User: What chemical problem does a binder face on this heme-binding protein from Sphingomonadales?

Reply: The site is a mostly helical surface where hydrophobic side chains lie among glutamines and charged residues. A binder has to cover the greasy parts while leaving the polar groups with partners or access to water. All structures and binding effects here are computed, not measured.

User: These are the sequences, the second being a 94-residue minibinder.

Target: MKQVTMLDAADARLLIEFAIGAADMLSVPQNIAVVDASGALLAFHRMDGAKPYTGDFAIAKARTAAGLHAPTERLGEIALPGQRGFGLNTLRSGDVAILGGGVPVTVSGAVAGAIGISSGTVHQDADVANRAVQQFEIQAASAQTIG

Starting binder: GPPDIALKRLIEILEKAEDKGDFDKALDVLAVLIHYLRKHFRAGDQFSKKNLKRLRAVAKRLMKKAGKANRKDVKKYARTVIEIIDDGEAAASQ

I need a binder at least as good as the baseline, meaning the best design so far. Does the D28E+A31Y variant clear that bar?

Reply: No, it is predicted to fall short. Both positions lie in binder helix 2. E28 keeps the aspartate's salt bridge to target R131 and hydrogen bond to Q135, while Y31 reaches beyond Q135 to target F18. However, binder D24 loses its salt bridge, H35 leaves target L14, and R9 loses its hydrogen bond to target S142. The larger side chains may shift the binder, though neither can be blamed individually.

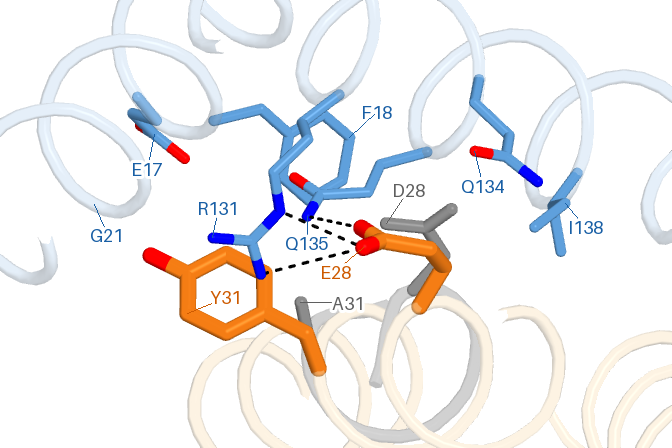
D28E+A31Y near target F18, R131 and Q135, with old side chains gray, new ones orange and target residues blue. In every panel, a dashed line is a polar contact in that particular model; some don't hold up in repeat predictions, and the text doesn't count them.

User: Is P2R+R9N likely to harm binding?

Reply: No, it is likely neutral, so the baseline stays. In binder helix 1, P2 only grazes target I146, and R2 finds no lasting partner. N9 keeps the arginine's hydrogen bond to the target's S142 backbone but loses the one to T145, apparently at little cost.

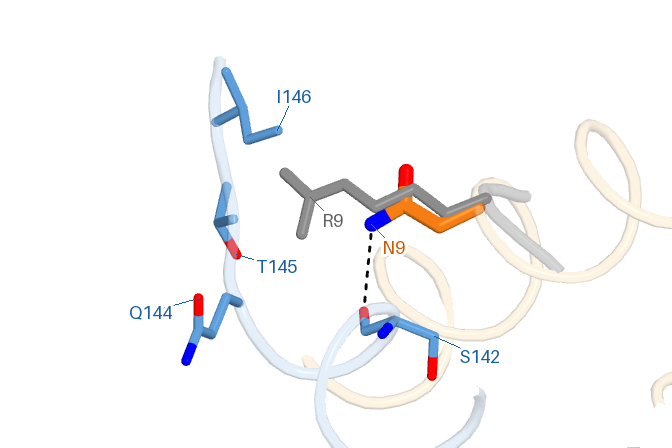
R9N beside target S142, Q144, T145 and I146.

User: Which direction does affinity move with L27R+H35Y?

Reply: Upward, in the prediction, and this becomes the baseline. In binder helix 2, Y35 gives up the histidine's hydrogen bond to target E17 but still lies against L14, E17 and F18, and adds Q139. Its larger ring plausibly covers that partly hydrophobic patch better. R27 touches target R131 as leucine did, now pairing like charges, and the salt bridges from binder D24 and D28 disappear. Elsewhere, binder R9 reaches target I146 and binder K76 reaches target M25. The gain belongs to the two substitutions jointly.

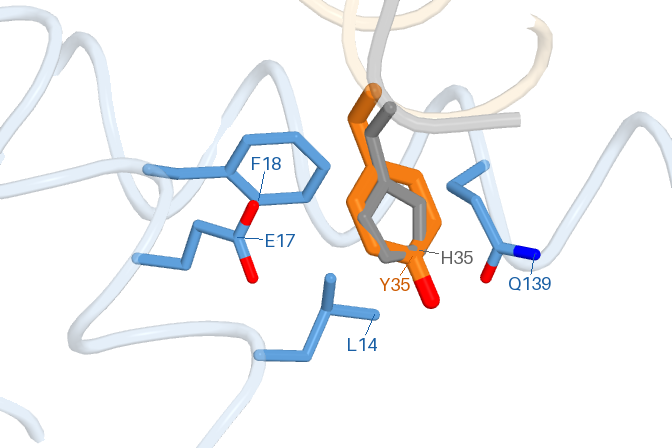
H35Y beside target L14, E17, F18 and Q139.

User: Does A31I at least match this baseline?

Reply: No, it is predicted to bind less well. In helix 2, I31 keeps the alanine's contact with target Q135 and adds F18, but binder V32 loses F18, and binder D73 and K76 lose target M25. The branched side chain seems to displace its neighbor and pry helix 4 away.

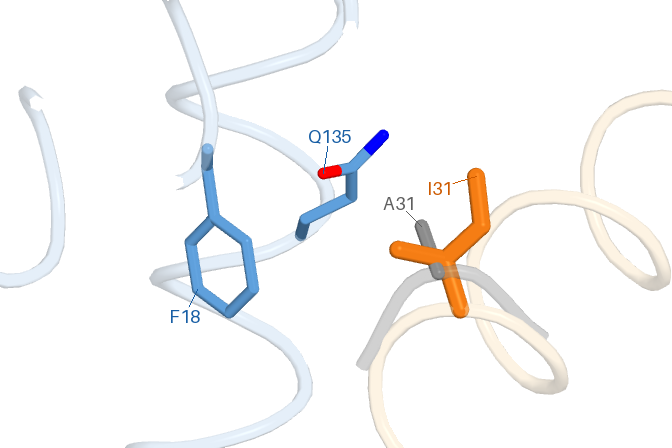
A31I beside target F18 and Q135.

User: Is Q46R likely to be harmful?

Reply: No, the predicted effect is neutral. Neither glutamine nor arginine at this binder loop position keeps in touch with the target, and the baseline stands.

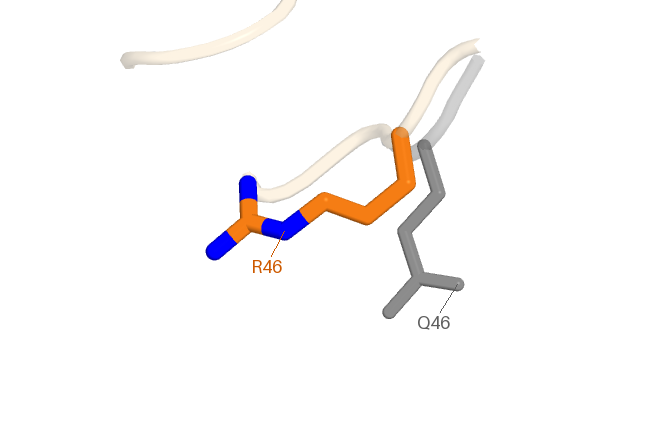
Q46R, with no target residue near enough to draw.

User: Which way does affinity go with D28N+A31I?

Reply: Sharply downward, as modelled. Binder N28 keeps the hydrogen bond to target Q135 and adds one to Q134. But I31 again meets target F18, while binder V32 loses it and binder K76 loses target M25. The suspected crowding recurs, and the extra hydrogen bond does not compensate.

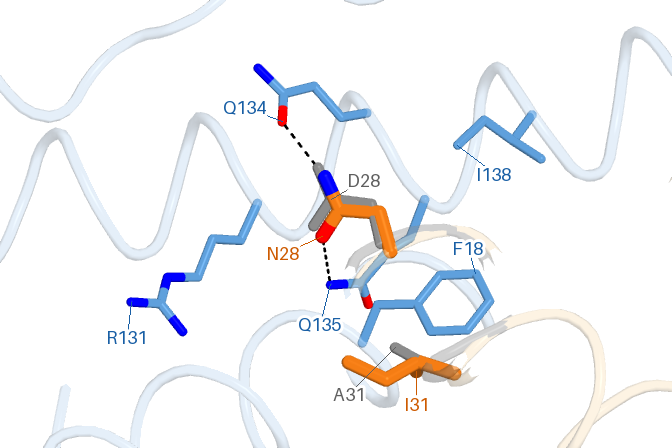
D28N+A31I near target F18, Q134 and Q135.

User: Does D28N alone clear the bar?

Reply: Yes, it is predicted to match the baseline, though it is not carried forward. Binder N28 hydrogen bonds to target Q134 and Q135. D28 has already lost its salt bridge in this baseline, which may be why its charge is dispensable. The preceding drop therefore appears to need I31.

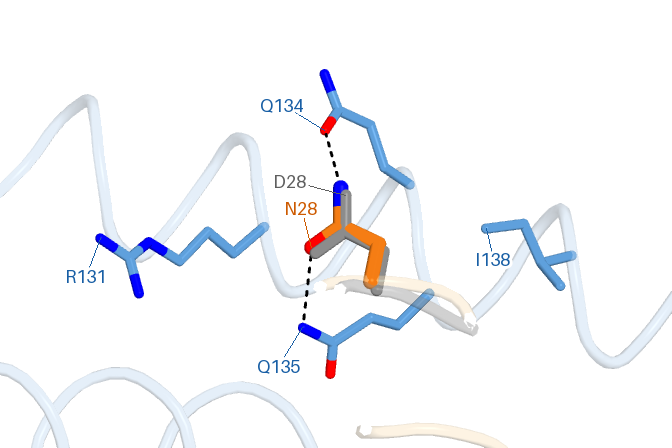
D28N beside target R131, Q134 and Q135.

User: Is R9N+A31I likely to hurt?

Reply: Yes, it is likely to be very harmful. Binder N9 still hydrogen bonds to the target's S142 backbone, but lacks the arginine's reach to Q144 and I146. I31 brings the same losses at target F18 and M25 as it does alone. The drop is larger than for A31I by itself, so the long arginine may matter more once helix 2 is disturbed.

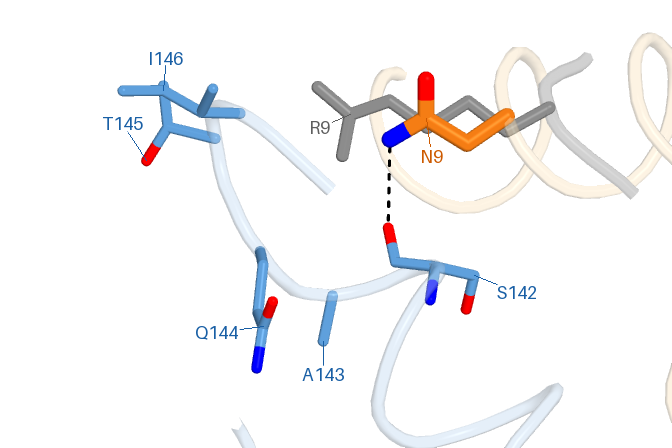
R9N beside target S142, Q144 and I146.

User: Where does A92T move affinity?

Reply: Nowhere; the predicted affinity stays put. This position near the end of binder helix 4 has no lasting target contact as alanine or threonine. The baseline is unchanged.

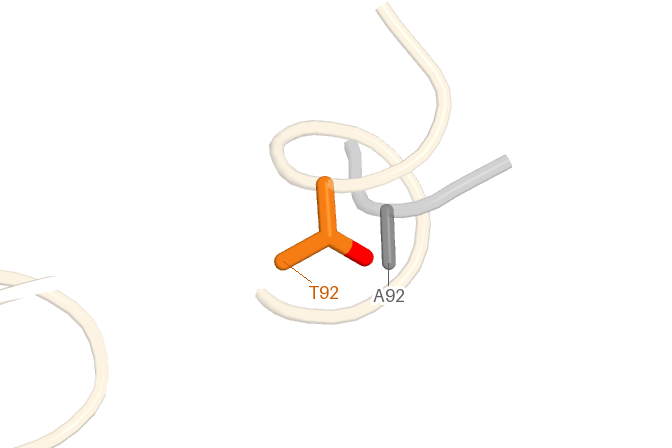
A92T, with no target residue in drawing range.

User: Is K72M at least as good as the baseline?

Reply: Yes, it is computed to match it, without replacing it. Although binder D73 next door in helix 4 touches target M25, neither K72 nor M72 engages the target, so the added hydrophobicity has nothing there to cover.

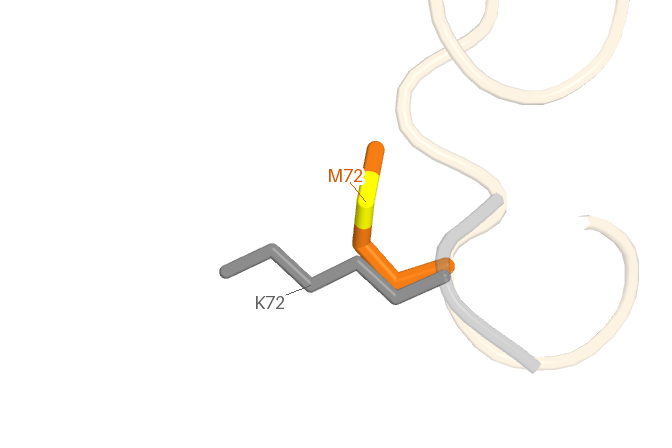
K72M, with no target residue close enough to show.

User: Is L10V+D28E likely to damage binding?

Reply: Yes, severely, according to the prediction, and the variant cannot be placed reliably on the target. In the baseline, L10 in binder helix 1 rests against target S142, and binder D28 hydrogen bonds to target Q135. Shortening one side chain and lengthening the other might spoil the fit, but there are no trustworthy new contacts to show which matters.

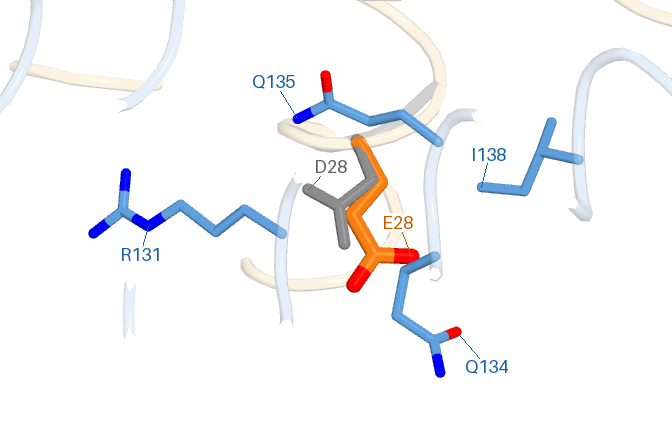
D28E near target R131, Q134 and Q135, with the variant laid onto the baseline's pose.

User: Which direction does affinity take with I5L+Q46R?

Reply: Neither; it is expected to hold level. Binder position 5 in helix 1 and position 46 in the loop make no sustained target contact before or after, and the baseline remains.

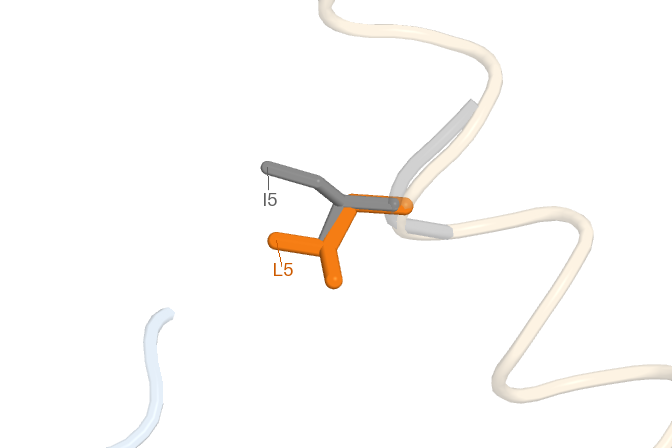
I5L, with no target residue near enough to appear.

User: Does Y36N clear the bar?

Reply: Yes, it is predicted to surpass the baseline and takes its place. Y36 in binder helix 2 has no steady partner on the target, whereas N36 hydrogen bonds to target Q139. Amides can both donate and accept hydrogen bonds, and the short asparagine seems well placed to meet this glutamine. Here the gain traces to a single substitution.

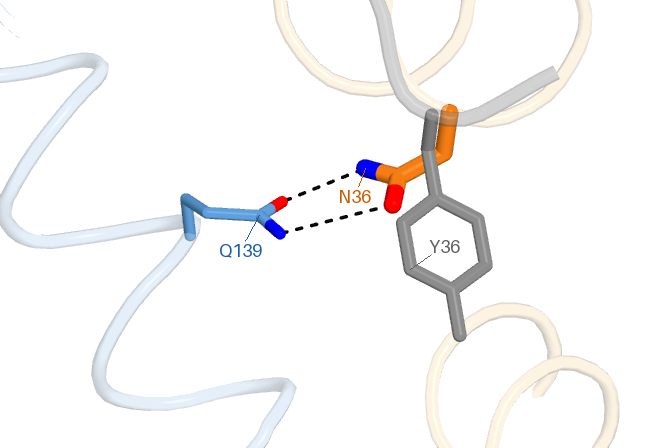
Y36N beside target Q139.

User: Is Y35R+S93G likely to be harmful?

Reply: Yes, a large loss is predicted. Binder R35 still touches target L14, E17 and F18 and forms a salt bridge with E17, but it loses Q139, and binder K76 loses target M25. Position 93 in helix 4 is out of contact either way. Losing the ring is the likelier cause, since a flexible, charged chain covers hydrophobic surface less well, though Y35R is not tested alone.

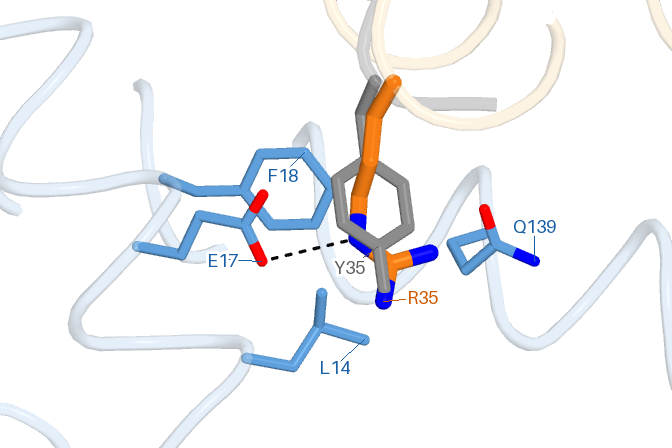
Y35R beside target L14, E17, F18 and Q139.

User: Which way does affinity move with R9T+R27D?

Reply: Downward, in the model. Binder D27 turns the like-charge pairing with target R131 into a salt bridge, although binder R71 now approaches that same arginine. Binder T9 touches target S142 and hydrogen bonds to T145, but loses the backbone hydrogen bonds and I146. Binder K25 and V29 also leave target I138. The lost packing may outweigh an exposed salt bridge, but the two substitutions cannot be separated.

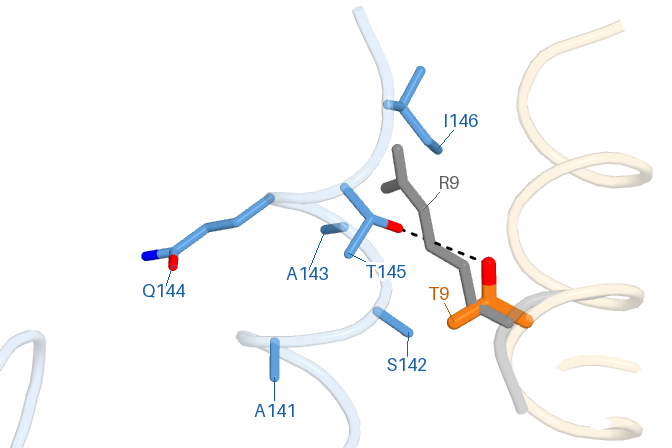
R9T beside target S142, Q144, T145 and I146.

User: Does A6L+Y77W measure up to the baseline?

Reply: Yes, it is predicted to match it, and the baseline is kept. In binder helix 1, A6 just brushes target S142, while L6 lies against S142, A143 and I146. In helix 4, W77 meets target M25 as tyrosine does. Meanwhile binder V29 loses target I138 and binder Y35 loses target Q139, so gains at the edge may be offset in the center.

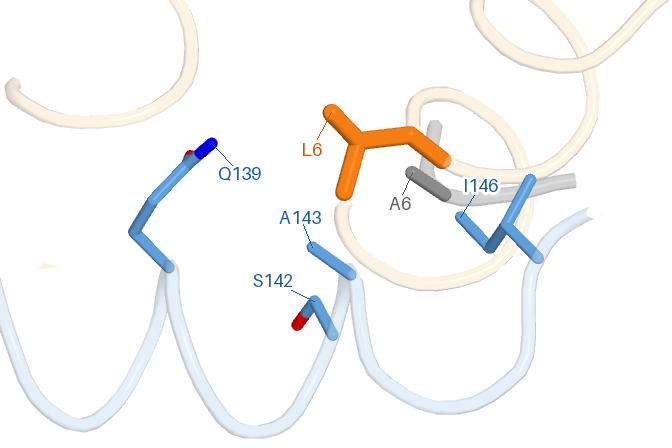
A6L beside target S142, A143 and I146.

User: Is Y35R+N36L likely to harm binding?

Reply: Yes, it is likely to be very harmful, and the model finds no dependable binding arrangement. The binder loses both the ring covering target L14 and F18 and the amide that hydrogen bonds to target Q139, a bond leucine's side chain cannot make. Either loss could contribute.

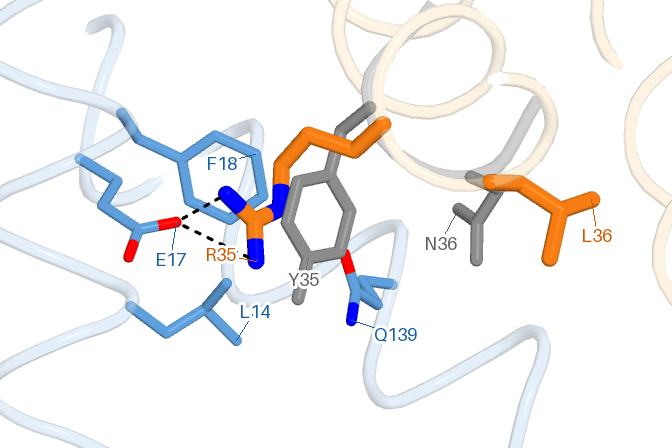
Y35R+N36L near target L14, E17, F18 and Q139.

User: Which direction does affinity move with Y35Q+Y77F?

Reply: Steeply downward in the prediction, with the binder's placement uncertain. Binder Q35 offers a polar chain where the ring covered target L14 and F18. Binder F77 removes only a hydroxyl from the residue facing target M25. Position 35 is the stronger suspect, since every variant that replaces its tyrosine fares much worse, though each carries another substitution.

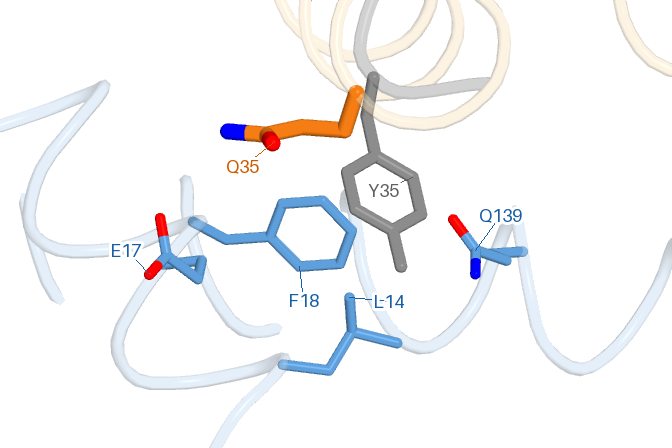
Y35Q near target L14, E17, F18 and Q139.

User: Which design is best overall?

Reply: The one carrying L27R+H35Y+Y36N. It is predicted to bind far better than the starting design, with a confidently modelled interface.

Final binder: GPPDIALKRLIEILEKAEDKGDFDKARDVLAVLIYNLRKHFRAGDQFSKKNLKRLRAVAKRLMKKAGKANRKDVKKYARTVIEIIDDGEAAASQ

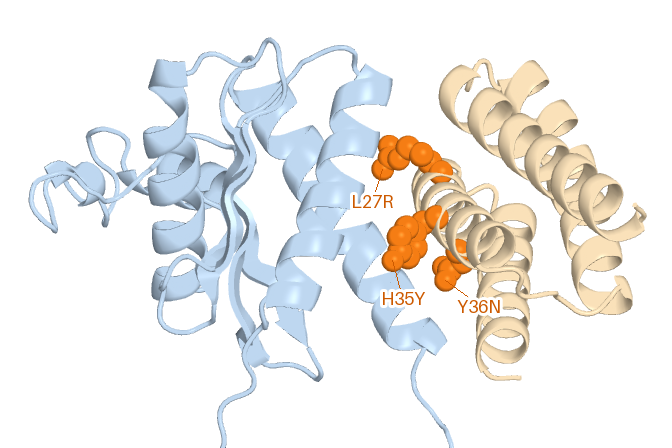
The whole final complex, with the target pale blue, the binder pale orange and side chains that differ from the start as orange spheres.

User: So what does this target want from a binder?

Reply: The predictions favor an interface centered on binder helix 2. They point to an aromatic ring at position 35 over target L14 and F18, a short amide at 36 for target Q139, and a small alanine at 31. That leaves room for binder V32 to sit among target F18, Q135, I138 and Q139. Aspartate or asparagine at binder position 28 can partner target Q135, while binder K25 and V29 cover target I138.

On the flanks, the favored design keeps binder R9 and L10 against the target's S142 region, and binder D73, K76 and an aromatic residue at 77 against target M25.

The predictions argue against bulk at binder position 31 and against giving up the ring at 35, and both variants with glutamate at 28 do poorly. Variants that add salt bridges to target E17 or R131 lose ground overall, and substitutions that stay out of contact change little. A new contact is best judged together with the contacts it displaces.